Q: Which surface of the target does this minibinder cover?

A: It covers a patch of loops, strands and neighbouring helices on a DUF2849 domain-containing protein from Neokomagataea. All structures and outcomes here are computed predictions, not measurements.

Q: The target is: MKRALRVGAGEGVVITANRLLDGAIVWLAADDIWLTRMQRANVFEPEAAVERVSALQSRAQSDGVVGIYEIAVRPEETGPMPVTMRERIRAFGPTVHPQFAYTAQEGVGA

The 68-residue starting binder is: MKLKKKKLSREELEKFVRMILRHPALNIGAKEAAEEFLEEWNNGKLSEKTAKKFISSRKKFLKKIEED

Structure prediction before any mutation:
Amino acid sequence: MKRALRVGAGEGVVITANRLLDGAIVWLAADDIWLTRMQRANVFEPEAAVERVSALQSRAQSDGVVGIYEIAVRPEETGPMPVTMRERIRAFGPTVHPQFAYTAQEGVGA
Amino acid sequence: MKLKKKKLSREELEKFVRMILRHPALNIGAKEAAEEFLEEWNNGKLSEKTAKKFISSRKKFLKKIEED
Repeated sequence: MKRALRVGAGEGVVITANRLLDGAIVWLAADDIWLTRMQRANVFEPEAAVERVSALQSRAQSDGVVGIYEIAVRPEETGPMPVTMRERIRAFGPTVHPQFAYTAQEGVGA
Repeated sequence: MKLKKKKLSREELEKFVRMILRHPALNIGAKEAAEEFLEEWNNGKLSEKTAKKFISSRKKFLKKIEED
């Protein structure tokens, strides 16, 4: 699904996708590495993110990801924080019912 | 010659993805990936090899959770 991304003052952009084979939610870090934790995700200016997402489409299959898109984040001491609740849930999960892929990422990474 | 009988059917892929989307044991990421897989496949963006890996990986996972 595509949507116009609105980025406010003091906000940056992070690029996210799903790993195809296990569904893990991933975020783009330095050197075009996809990580399962967004704390080290690369934060782009909005214009640069648009260009980067376009370029990443040609590598998606080789990188093993699908559904590449941008999200707005605010910088915080612990790392970029998604602006929307939907993206916060994707990154940090709900507390009620751990999802299989989320639990694996959270348990291993924590 | 025998391996060509494993050709991917669009109808079977759609059924497989719908089963994933309804599966109670699979999380939001697994379902998101399946939706994006189907869209990219329908748009000609995925090789047949990649699609077979997706199917094999999901079948393996589903088989494992049935054993638990």

Would G29M with R58H be a step backward for this binder?

A: Binder G29, in helix 2, hydrogen-bonds through its backbone to target N18. R58, in helix 3, bonds to the backbone of target L20 and L21 and rests against D22. Yes, predicted binding worsens greatly. No reliable pose emerges, and either substitution could be responsible. The starting design remains the current lead.

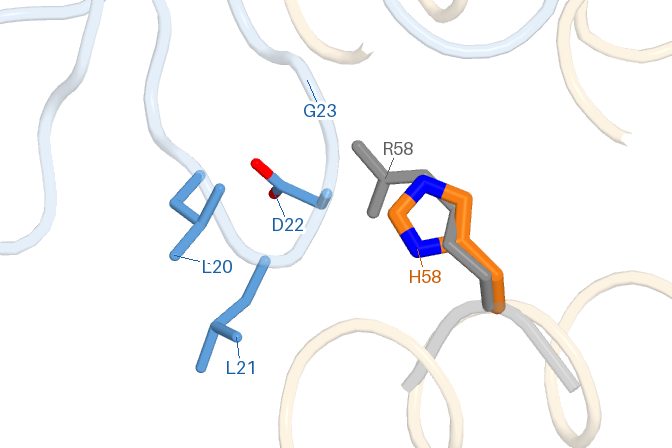
R58H is overlaid on the earlier pose near target L20, L21 and D22, with the old side chain gray, the new one orange and target residues blue. Each close-up shows one of several predicted models, with close polar atoms joined by dashes; a bond that most other predictions lack is treated as absent in the text.

Q: Is R58Q with F61I better, worse or equivalent?

A: R58 holds that same target loop, while F61, also in helix 3, has no steady contact. The prediction is a better binder, which becomes the current lead. Q58 keeps the bond to target L21, and I61 now lies against D22. The pair may share arginine's former job, though neither can be credited alone.

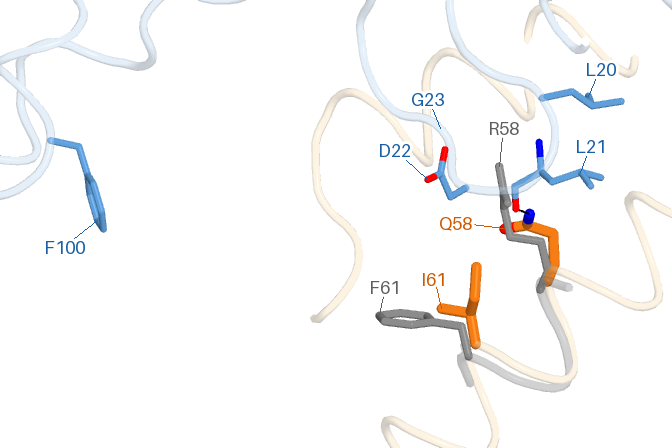
R58Q and F61I are shown near target L20, L21 and D22.

Q: How does L46K change affinity?

A: L46, in a binder loop, leans on target Q61. Predicted affinity drops sharply, and the binder has no dependable placement. Leucine may support this loop through nonpolar packing that a charged lysine cannot supply.

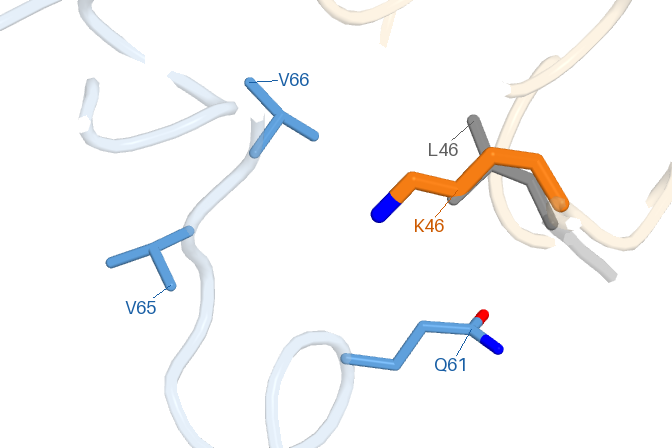
L46K is overlaid on the earlier pose near target Q61, V65 and V66.

Q: Would I28A with F54N mature affinity?

A: I28, in helix 2, grazes target I25, and F54, in helix 3, packs against target L20. No, predicted affinity erodes badly, with no convincing pose. Losing hydrophobic cover for L20 is a plausible cause, but I28A may contribute.

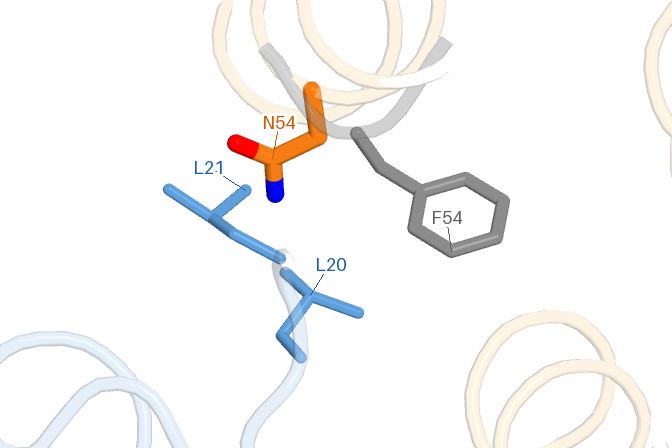
F54N is overlaid on the earlier pose near target L20 and L21.

Q: Would E36S be a step backward?

A: E36, in helix 2, lies against target V66 and G67. No, it is a predicted step forward, and it joins R58Q and F61I in the current lead. S36 still touches V66, and binder A33 gains contact with target N18. A small, neutral side chain may let the helix settle more comfortably beside this uncharged loop.

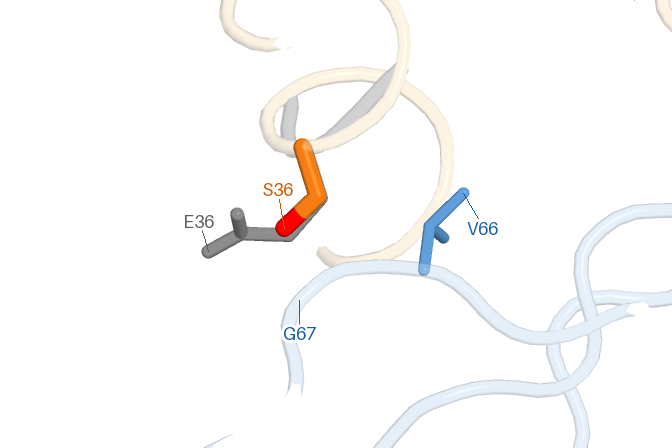
E36S is shown beside target V66 and G67.

Q: Is E32T with F37N better, worse or equivalent?

A: In helix 2, E32 hydrogen-bonds to target N18 and forms salt bridges with R86 and R90, while F37 packs against target L20. The design is predicted to be far worse and finds no settled pose. It gives up both a complementary charge and a hydrophobic ring, and either loss could matter.

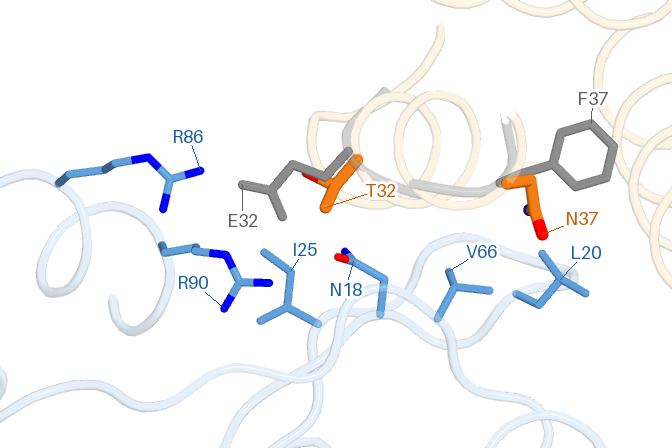
E32T and F37N are overlaid on the earlier pose near target N18, L20, R86 and R90.

Q: What does T50H do to affinity?

A: T50, in helix 3, both hydrogen-bonds to and packs against target Q61. Modelled affinity falls steeply. H50 keeps both interactions, so the contacts do not explain the drop.

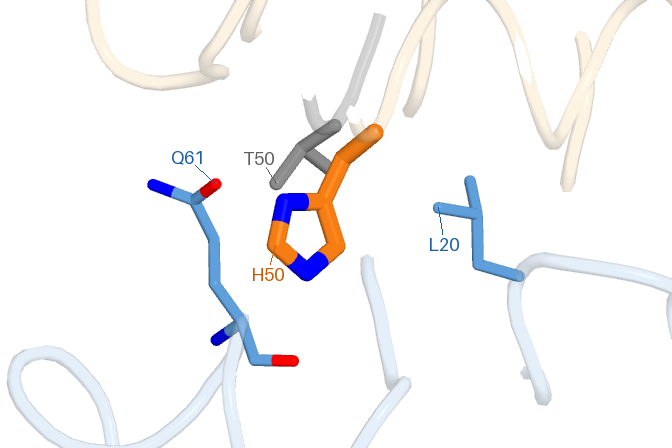
T50H is shown with target L20 and Q61.

Q: Would E32D count as affinity-maturing?

A: Binder E32 links target N18, R86 and R90. No, computed affinity erodes severely. D32 keeps both salt bridges but loses the bond to N18 and the packing against R90. Aspartate is one carbon shorter, suggesting that charge is insufficient without reach.

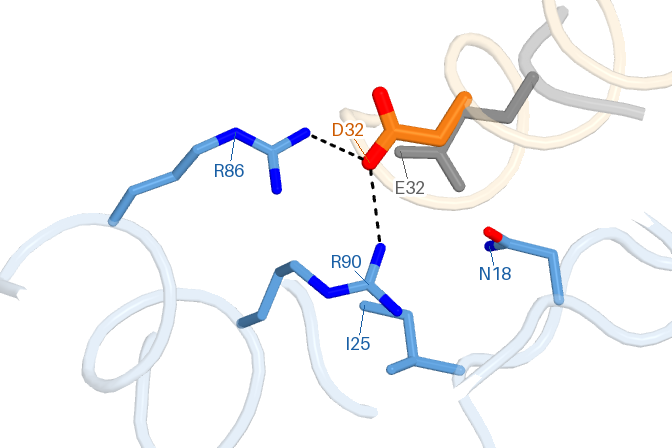
E32D is shown with target N18, R86 and R90.

Q: Would S9T with L13A set the binder back?

A: Neither S9, in a loop, nor L13, in helix 1, steadily touches the target. Yes, predicted binding worsens. The replacements make no steady contact either, so the cause may be indirect, perhaps looser packing within the binder.

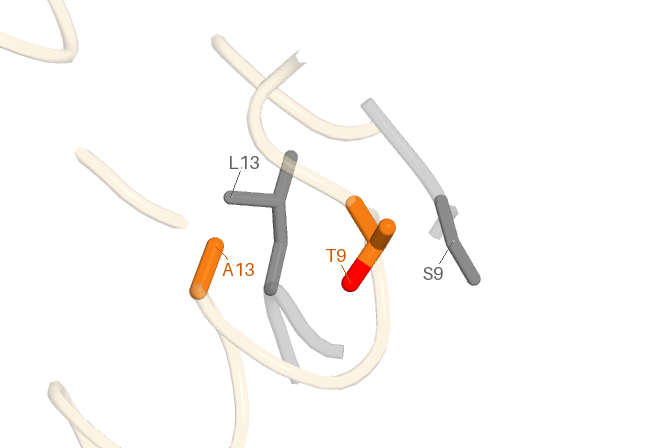
S9T and L13A are shown with no target residue close enough to draw.

Q: How does N42L with I55V compare: better, worse or equivalent?

A: N42, in helix 2, and I55, in helix 3, lack lasting target contacts. The design is predicted to be about equivalent and is not kept. The new residues also stay off the target, which may explain the tolerance.

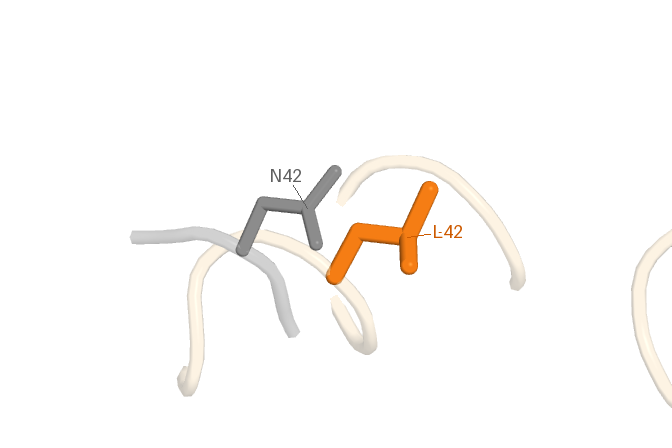
N42L is shown with no target residue nearby.

Q: How does A51G affect affinity?

A: A51, in helix 3, has no regular target contact. Predicted affinity is roughly unchanged, and the current lead stays. G51 adds no contact, and binder I61 loses its touch on target D22, hinting that this contact is dispensable.

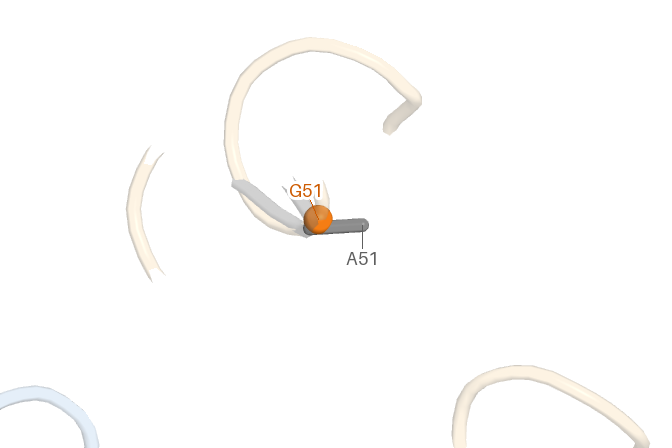
A51G is shown with no target residue in range.

Q: Would K53M mature affinity?

A: K53, in helix 3, only brushes target L21. No, predicted affinity stays about flat, so K53 remains. M53 packs against L21 while binder I61 loses target D22. These changes may offset each other, or both may matter little.

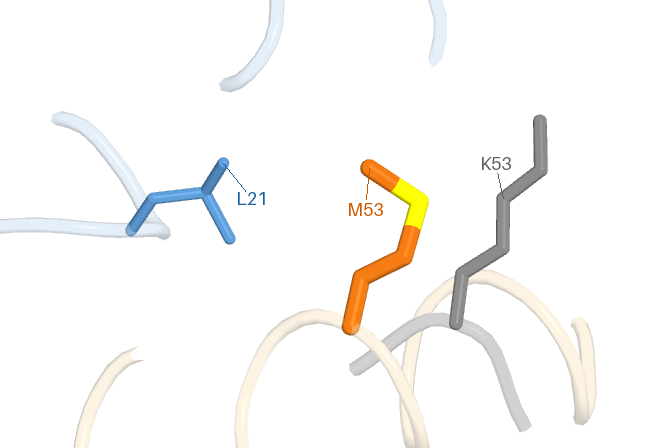
K53M is shown beside target L21.

Q: Would E32Y with K45L be a step backward?

A: E32 engages target N18, R86 and R90, and binder loop residue K45 bonds through its backbone to target Q61. Yes, predicted binding is much worse, with no trustworthy pose. Tyrosine cannot form the salt bridges, which fits a need for glutamate here, although K45L may share the blame.

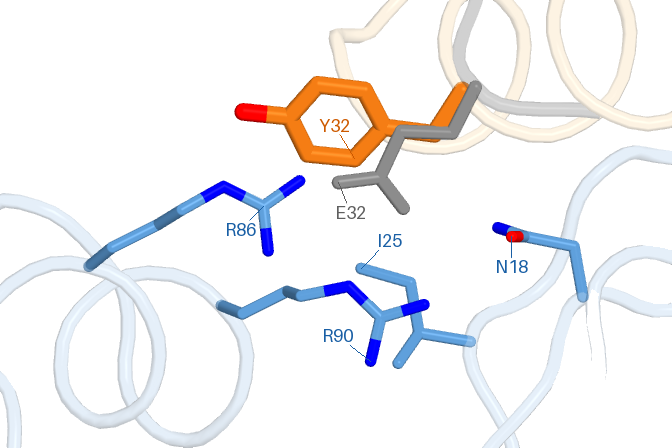
E32Y is overlaid on the earlier pose near target N18, R86 and R90.

Q: Is A33G with F37M better, worse or equivalent?

A: In helix 2, A33 sits against target N18 and F37 against L20. The prediction is a far worse binder. G33 only skims N18 and V66, M37 still meets L20, and binder T50 shifts its packing from target Q61 to L20. Glycine may loosen the helix, or methionine may fill the ring's space poorly.

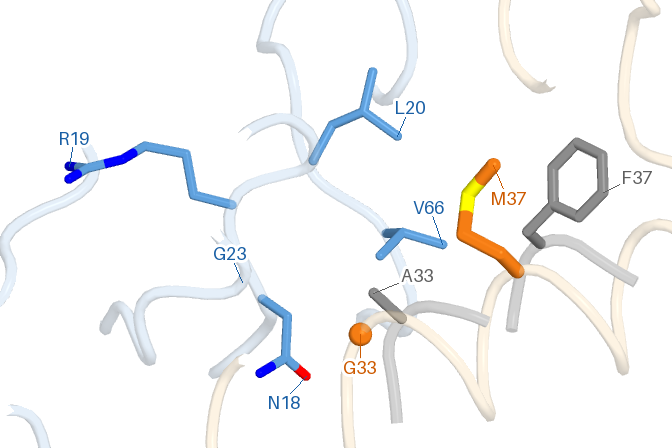
A33G and F37M are shown with target N18, L20 and V66.

Q: How does E40P change affinity?

A: E40, in helix 2, rests on target V66 and hydrogen-bonds to the backbone of G67. Expected affinity is far lower, and no clear pose emerges. Proline cannot reproduce that side-chain bond and probably distorts the helix.

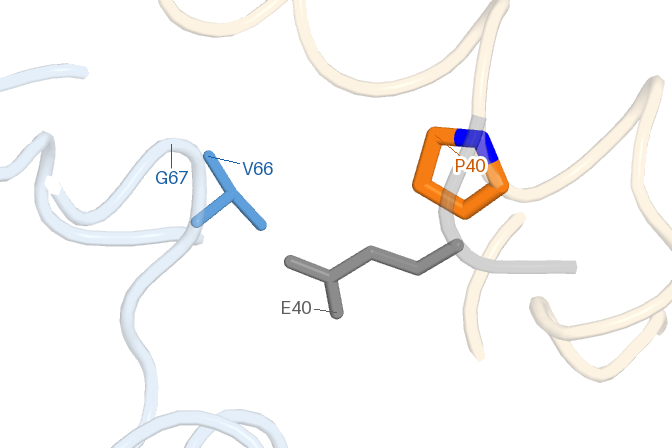
E40P is overlaid on the earlier pose near target V66 and G67.

Q: Would S36M with K45H be affinity-maturing?

A: S36 touches target V66, and the K45 backbone bonds to target Q61. No, predicted affinity erodes greatly. M36 reaches target N18, V66 and G67, but H45 hardly meets Q61. Binder A33 loses N18, E40 loses its bond to G67, and S47 loses its backbone bond to Q61. Methionine's bulk may displace its neighbours, though its effect cannot be separated from that of K45H.

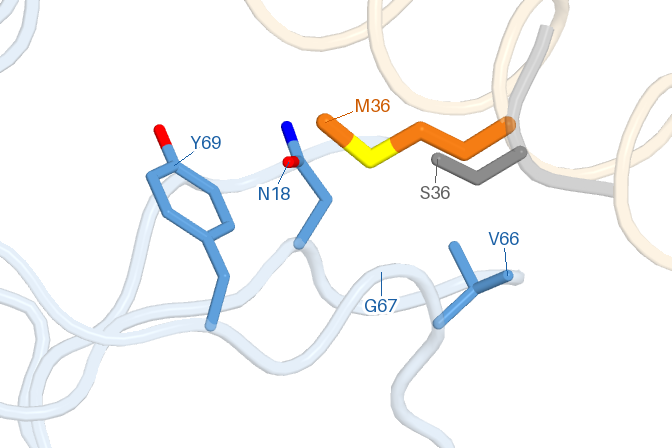
S36M is shown with target N18, V66 and G67.

Q: Which design comes out best overall?

A: The one carrying E36S, R58Q and F61I, which has a confidently modelled interface and is predicted to bind better than the start: MKLKKKKLSREELEKFVRMILRHPALNIGAKEAAESFLEEWNNGKLSEKTAKKFISSQKKILKKIEED

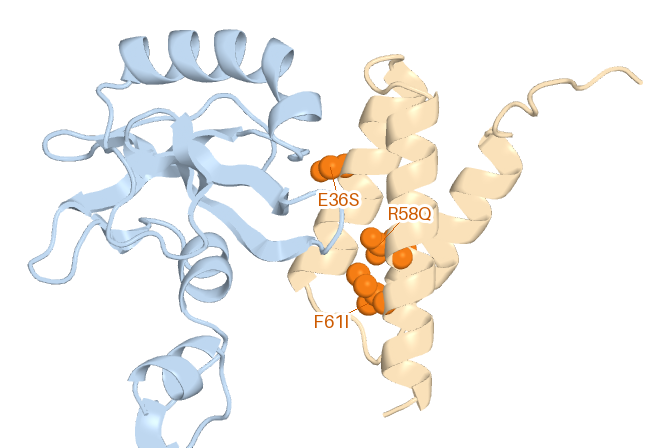
The final complex shows the target in pale blue, the binder in pale orange and the changed side chains as orange spheres.

Q: What does this target want from a binder?

A: On binder helix 2, the predictions favor glutamate at 32, long enough to reach target N18 as well as R86 and R90. They favor a small serine at 36 against target V66, and E40 bonding to the G67 backbone. Binder G29 and A33 sit against N18, while aromatic F37 and F54 cover target L20, though the evidence for these four comes only from paired substitutions.

Around target Q61, the predictions favor nonpolar L46 and compact, polar T50, alongside the binder loop's backbone bonds. Along target L21 and D22, they favor Q58 and I61 together. They argue against shortening or neutralizing E32, putting lysine at 46, proline at 40 or histidine at 50 and, less certainly, adding bulk at 36 or removing the rings over L20.